# Mutating a nanobody against an Erysipelothrix MmcQ/YjbR family protein

A binder at this site on the MmcQ/YjbR family DNA-binding protein from Erysipelothrix faced two kinds of chemistry at once. The mostly helical surface mixed glutamates and an aspartate, which are costly to take out of water, with leucine, methionine and tyrosine side chains, which tend to favor burial.

Target sequence: MKPEKIKQVCLQNKGTVYDFKEEWNAERALVGGKMYLMMGTNKEGDPIVTVKAEPSEGARYREMYPGIITEGYYMNKVHWISIRMDKEVDETLIETLINESYELIFKSLTKKMQTEIK

Starting nanobody: QVQLVESGGGSVQAGGSLRLSCAASGVTSSIIAMGWFRQAPGKQREFVAAITVSLGATYYADSVKGRFTITRDNAKNTMYLQMDSLKPEDTAVYYCNALLRLSRRSPGFYWGQGTQVTVSS

Predicted complex (target, then binder):
Amino acid sequence: MKPEKIKQVCLQNKGTVYDFKEEWNAERALVGGKMYLMMGTNKEGDPIVTVKAEPSEGARYREMYPGIITEGYYMNKVHWISIRMDKEVDETLIETLINESYELIFKSLTKKMQTEIK
Amino acid sequence: QVQLVESGGGSVQAGGSLRLSCAASGVTSSIIAMGWFRQAPGKQREFVAAITVSLGATYYADSVKGRFTITRDNAKNTMYLQMDSLKPEDTAVYYCNALLRLSRRSPGFYWGQGTQVTVSS
């Protein structure tokens, strides 16, 4: 999936702010001021997208997609996973992971903020 | 309502072959991927193989690479595991697993009941 498509998927999620964090040299998607996606490179220079996942589901994704889905780069490794964007990966899976991450972060917002966004 | 039914297990001598099948029924959502896991007595469940639906990409555990082949029949929602050059170490209950897209934001993992594979020397 191309970087432009990832941004488009994020912007379909209501209340998304898409920015660039210079300290990490990475693009981000946020909702209610909390990040749910980071797009950049790992230490080796491989292109990755990092998203939040439920710990048990994240573990399952890493098992089923060895070498493609790994523990979250520079993030809490229990709650975050990284997807290699230089590998062949079904676009349906990538979209699902992005939208699930959005939902997890959205649910962590205050009820007032959730109502204002939705 | 989603059911995964494994078949094709049984007993075989080392060096033999078996072909496992996993049929998915009651599926009203998109299947994203299917795979096989196994569990030997007293051991943790381990990954064996997976296949994705859109790209047909396959993944294998190092312990089975070159001996096992995973395939899928798109028309029947059925996955197969061809197991060649079987070893006693392959003895386990083999579980089918499927990852479904239940909604745009909600995946679901489903498991079969398992089929026994026994490889004797």

Binding was never measured, and all structures and outcomes here came from prediction. Each step made one mutation in the best design so far and was compared with that design. Residues are numbered sequentially along each chain, without an antibody numbering scheme.

## Step 1: T52V

T52, in the binder's CDR2, lay against target Y65 and hydrogen-bonded to target D90. Changing it to valine was predicted to be damaging, and threonine stayed. The variant could not be placed on the target with confidence. Valine has nearly the shape of threonine but no hydroxyl, so losing the polar partner for D90 was a plausible cause.

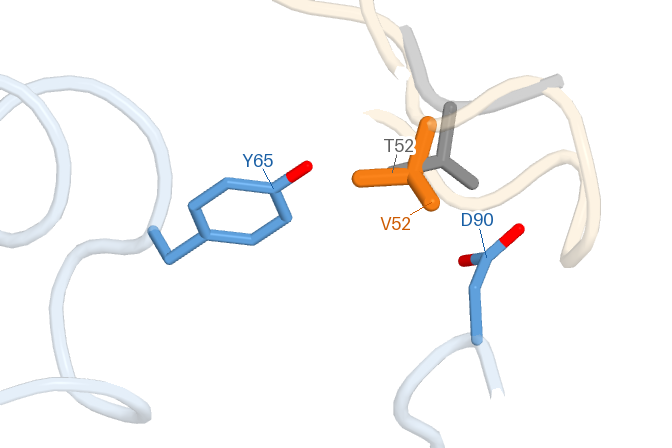
T52V laid onto the earlier design's pose, with the old side chain gray, the new one orange, and target Y65 and D90 blue. Only one of the repeated predictions is pictured each time, with dashes for its possible hydrogen bonds; a bond that most other predictions lack is treated as absent in the text.

## Step 2: F109V

Valine replaced F109 in CDR3, whose ring touched target E57, R60, Y61 and M64. The variant underperformed in silico and was dropped. No reliable binding pose emerged, perhaps because a short, branched side chain could not span this stretch of helix.

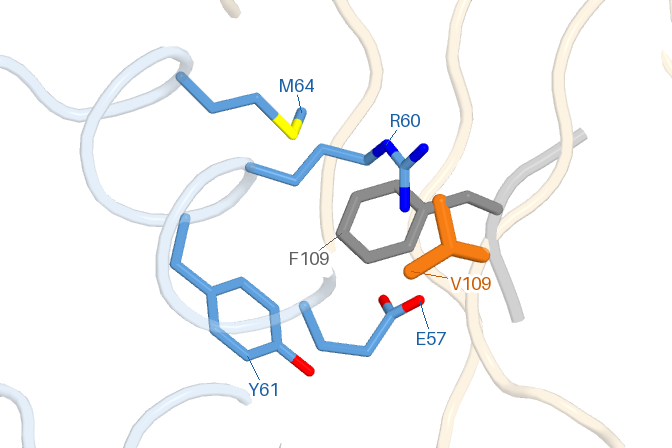
F109V beside target E57, R60, Y61 and M64.

## Step 3: R105Q

On the target, the CDR3 residue R105 formed a salt bridge with E103, hydrogen-bonded to N13, and rested against N99 and Y102. Glutamine in its place was predicted to be damaging, so arginine remained. The modelled complex was too uncertain to interpret, but a neutral amide cannot form a salt bridge, which probably mattered on this acidic surface.

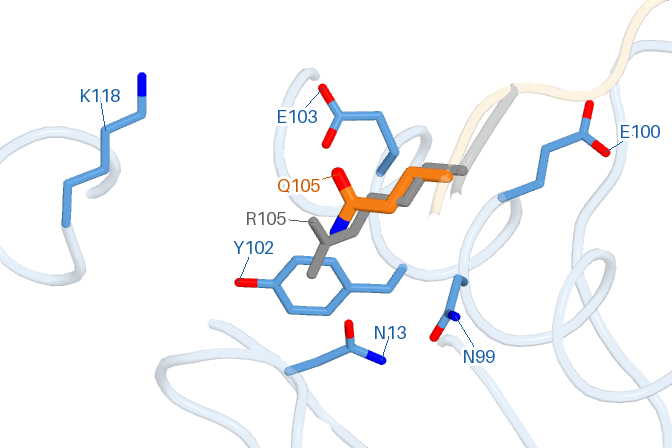
R105Q with nearby target residues, including N13, N99, Y102 and E103.

## Step 4: T52I

Isoleucine was next tried at binder T52, the neighbor of target Y65 and hydrogen-bond partner of D90. It underperformed the starting design in silico and was discarded. Its position on the target was uncertain. As with valine, the missing hydroxyl was a likely cause, and extra hydrocarbon apparently did not compensate.

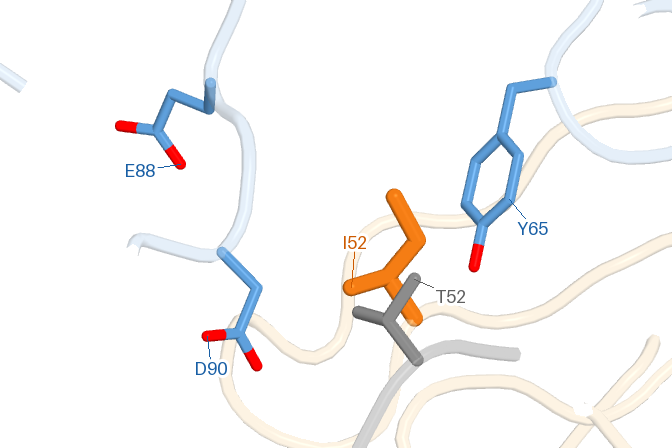
T52I near target Y65, E88 and D90.

## Step 5: G35L

G35 in CDR1, which only grazed target M64, became leucine. The mutation was predicted to be damaging and was not kept. There was no trustworthy pose to inspect, although a large side chain where there had been none may have crowded the interface or the nanobody's own fold.

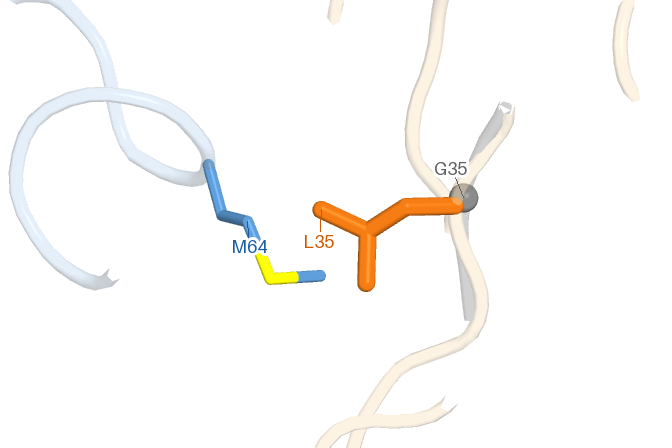
G35L laid onto the earlier design's pose, next to target M64.

## Step 6: P107L

Leucine replaced P107, a CDR3 residue that sat against target T96 and E100. This variant outperformed the start by a wide margin in silico and became the best design so far.

L107 kept both contacts, reached target Y61, L93 and L97, and made a backbone hydrogen bond to E100. Binder R101 also gained a hydrogen bond to target T96, while S54 and L55 in CDR2 lost contacts with target D90. Leucine probably helped by filling a hydrophobic patch between helices, and by supplying the backbone NH that proline lacks.

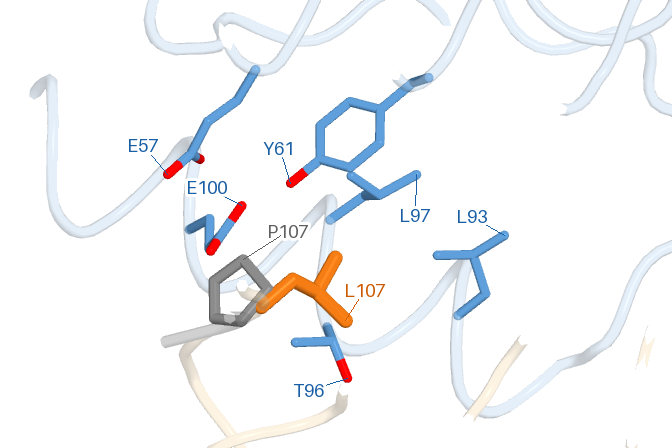
P107L among target E57, Y61, L93, T96, L97 and E100.

## Step 7: F109Y

This mutation added a hydroxyl to binder F109, the ring covering target E57, R60, Y61 and M64. It was predicted to be severely damaging, and phenylalanine stayed. Y109 retained only the contact with R60, and framework F47 lost touch with target E63. The site seemed to have no room or partner for the hydroxyl, which may have displaced the whole ring.

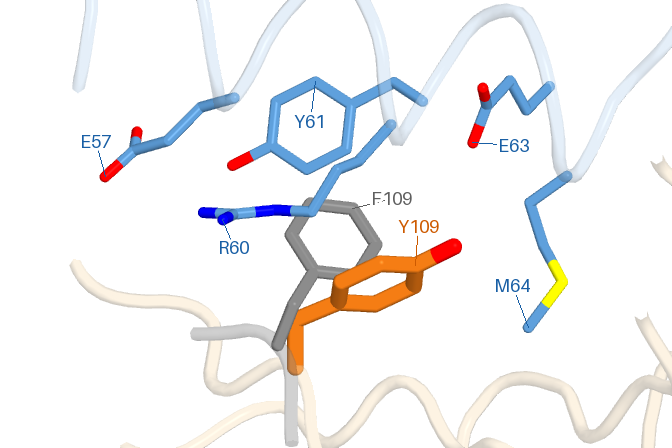
F109Y with target E57, R60, Y61, E63 and M64.

## Step 8: R101N

R101 in CDR3 lay along target T92 and hydrogen-bonded to T96. With asparagine there, the design underperformed badly in silico and was set aside. N101 hardly reached either threonine, and framework W111 lost its contact with target R60. Although polar, asparagine was probably too short to do the same job.

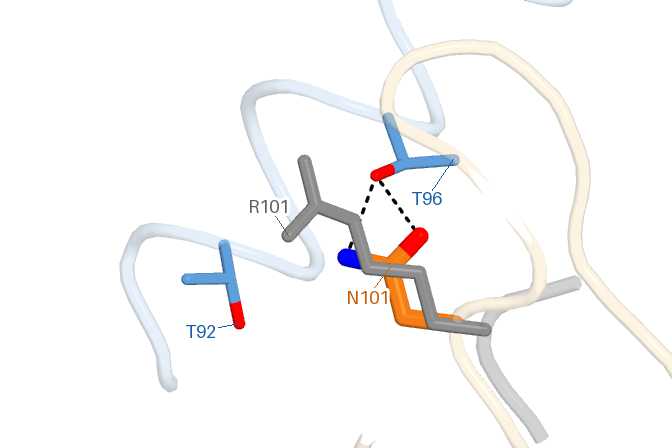
R101N opposite target T92 and T96.

## Step 9: R104P

Proline replaced R104 in CDR3, which met the target through a backbone hydrogen bond to N99. The mutation was predicted to be advantageous and was carried forward with P107L. P104 made the same bond, so the contacts did not explain the gain. Removing a long, charged side chain with no steady partner on the target may have helped.

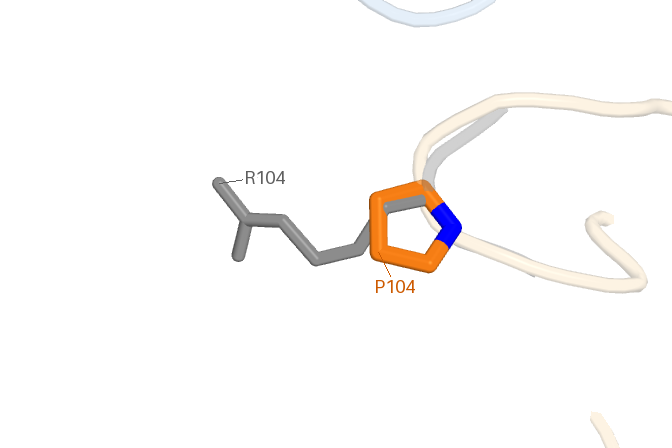
R104P, with no target residue close enough to be drawn.

## Step 10: F109W

Binder F109, still against target E57, R60, Y61 and M64, was enlarged to tryptophan. The variant underperformed in silico and was not retained. W109 touched R60, Y61 and M64 and hydrogen-bonded to E57, so its contacts showed no obvious defect. The bulkier ring may simply have fitted less well than phenylalanine.

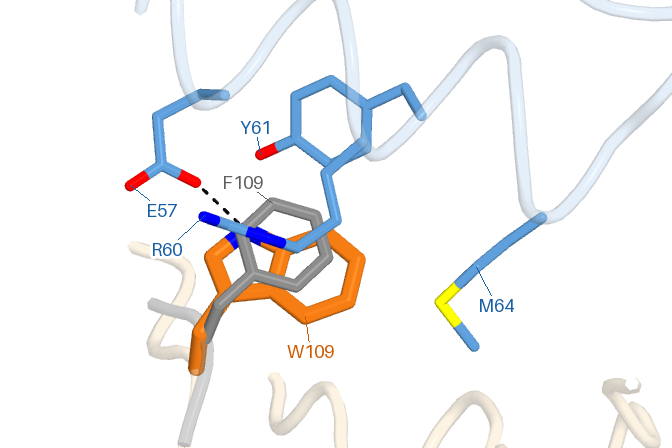
F109W against target E57, R60, Y61 and M64.

## Step 11: L55A

In the best design so far, L55 of CDR2 rested on the target loop formed by E88, V89 and D90. Trimming it to alanine was predicted to be highly damaging, so leucine was kept. A55 merely brushed E88, and framework F37 lost contact with target M64. Leucine's reach probably helped to seat this edge of the interface.

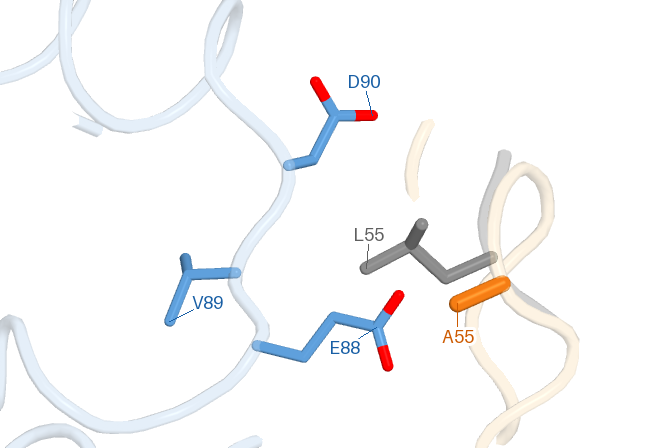
L55A beside target E88, V89 and D90.

## Step 12: L107I

Binder L107 touched target Y61, L93, T96 and L97 and made a backbone hydrogen bond to E100. Its isomer isoleucine greatly underperformed it in silico, and leucine stayed. The prediction gave no dependable pose. Since the two are similarly hydrophobic, shape was the likely issue: isoleucine branches next to the backbone, whereas leucine carries its bulk farther out.

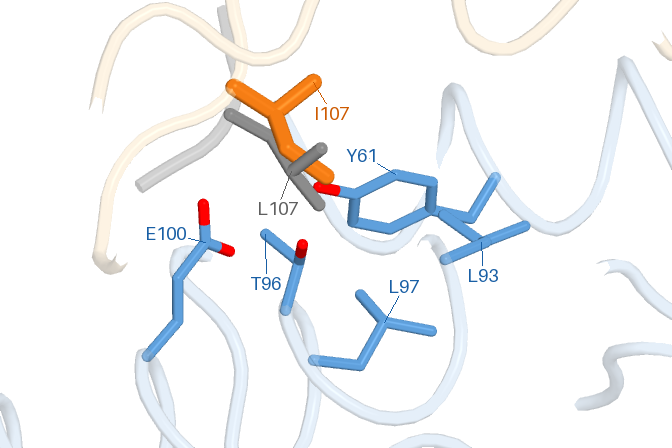
L107I among target Y61, L93, T96, L97 and E100.

## Step 13: R101Y

Tyrosine replaced binder R101, which contacted target T92 and hydrogen-bonded to T96. The change was predicted to be strongly damaging and was dropped. Y101 lay against both threonines and hydrogen-bonded to the backbone of target L93. However, binder P104 lost its bond to target N99, and R105 no longer packed against target E103. The rigid ring may have made its own contacts at the cost of shifting the rest of CDR3.

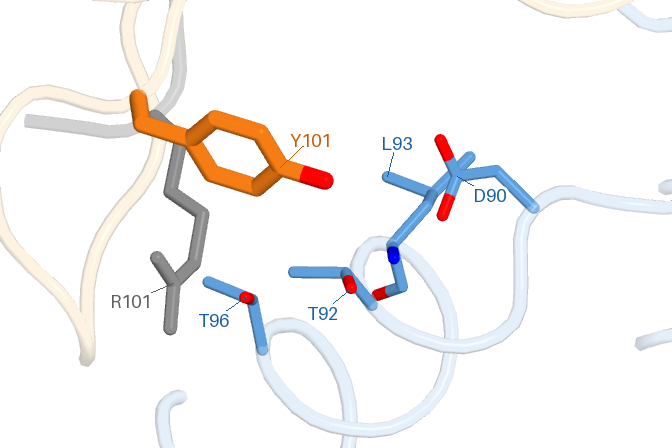
R101Y near target D90, T92, L93 and T96.

## Step 14: A50I

A50 in CDR2, which touched target M64, became isoleucine. In silico, the variant underperformed by a large margin, so alanine remained. I50 reached target Y65 as well as M64, but binder L99 lost contact with target Y61, and binder W111 with target R60. The added bulk may have wedged the two surfaces apart.

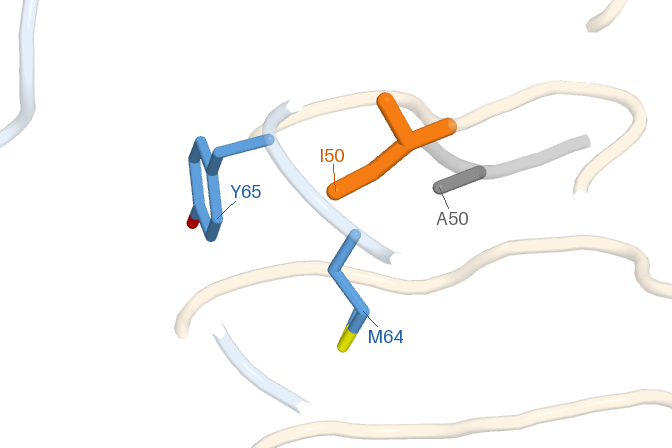
A50I next to target M64 and Y65.

## Step 15: F109V

Valine was tried at binder position 109 again, now in the P107L/R104P design, where phenylalanine contacted target E57, R60, Y61 and M64. It was predicted to be very damaging and was not adopted. V109 touched only R60. Binder N97 and L99 gained contact with target M64 while A50 lost it, and binder F47 reached target P66. This suggested that the interface had shifted around the smaller residue without making up for the ring.

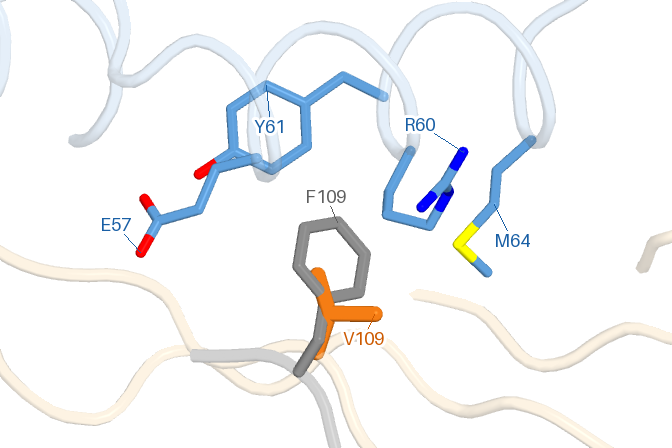
F109V with target E57, R60, Y61 and M64.

## Step 16: G108K

Lysine replaced G108, a CDR3 residue with no consistent target contact. The variant outperformed the best design so far in silico and took its place. K108 had no lasting contact either, leaving the gain unexplained by the interface. Long-range attraction to the acidic surface or a less flexible backbone could have contributed. More positive charge was not a general rule, however, since R104P had removed one.

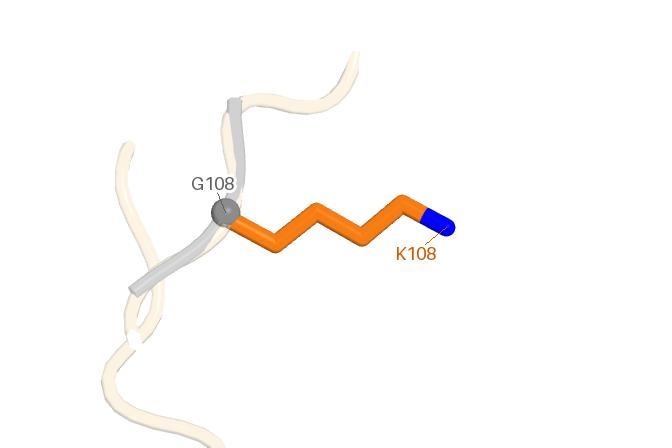
G108K, with no target residue near enough to be shown.

## Step 17: P104S

Binder P104, whose backbone hydrogen-bonded to target N99, was changed to serine. The mutation was predicted to be tolerated, with essentially no difference, and proline was retained. S104 preserved the bond. Because flexible serine did about as well as proline, the earlier gain here probably owed more to removing arginine than to stiffening the loop.

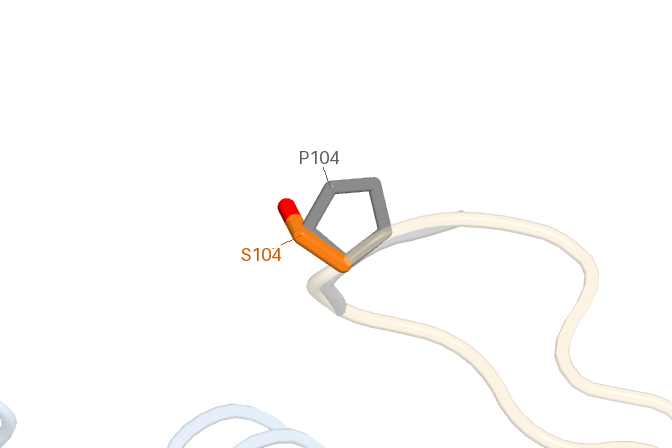
P104S, with no target residue within drawing range.

## The final design: P107L/R104P/G108K

The best design overall carried three CDR3 mutations, P107L/R104P/G108K. It far outperformed the starting nanobody in silico, and its interface was predicted with confidence.

Final sequence: QVQLVESGGGSVQAGGSLRLSCAASGVTSSIIAMGWFRQAPGKQREFVAAITVSLGATYYADSVKGRFTITRDNAKNTMYLQMDSLKPEDTAVYYCNALLRLSPRSLKFYWGQGTQVTVSS

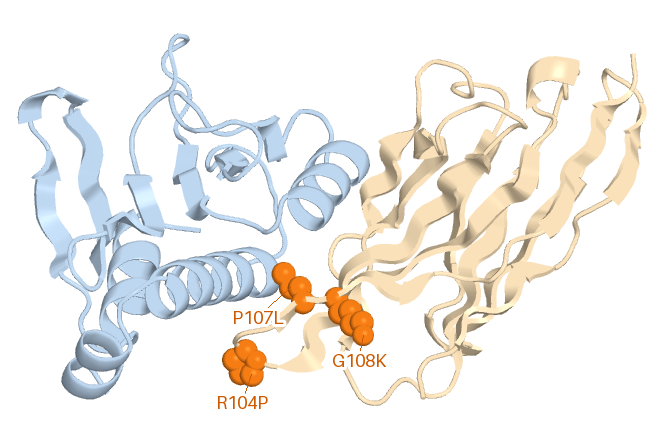
The whole final complex, with the target pale blue, the binder pale orange, and the side chains that differ from the start as orange spheres.

## What this target wanted from a binder

The predictions favored two precisely shaped hydrophobic residues in CDR3. Leucine at 107 covered target Y61, L93 and L97 while its backbone bonded to E100, and phenylalanine at 109 covered target E57, R60, Y61 and M64. Even close relatives, isoleucine at 107 and tyrosine or tryptophan at 109, fared worse.

Arginine was favored where it had specific partners: binder R101 with target T92 and T96, and binder R105 with target N13 and E103. In CDR2, the predictions preferred a small residue at 50 against target M64, leucine at 55 against the E88 and V89 loop, and threonine over nonpolar replacements at 52, although the final model kept only its contact with Y65. Positions whose side chains lacked a steady target partner also mattered, with proline or serine suiting 104 and lysine suiting 108.

The changes to avoid were shortening binder residues 55, 101 or 109, neutralizing 105, and adding bulk at 35 or 50. New local contacts, as in A50I and R101Y, did not pay off in the predictions when others were lost elsewhere in the interface.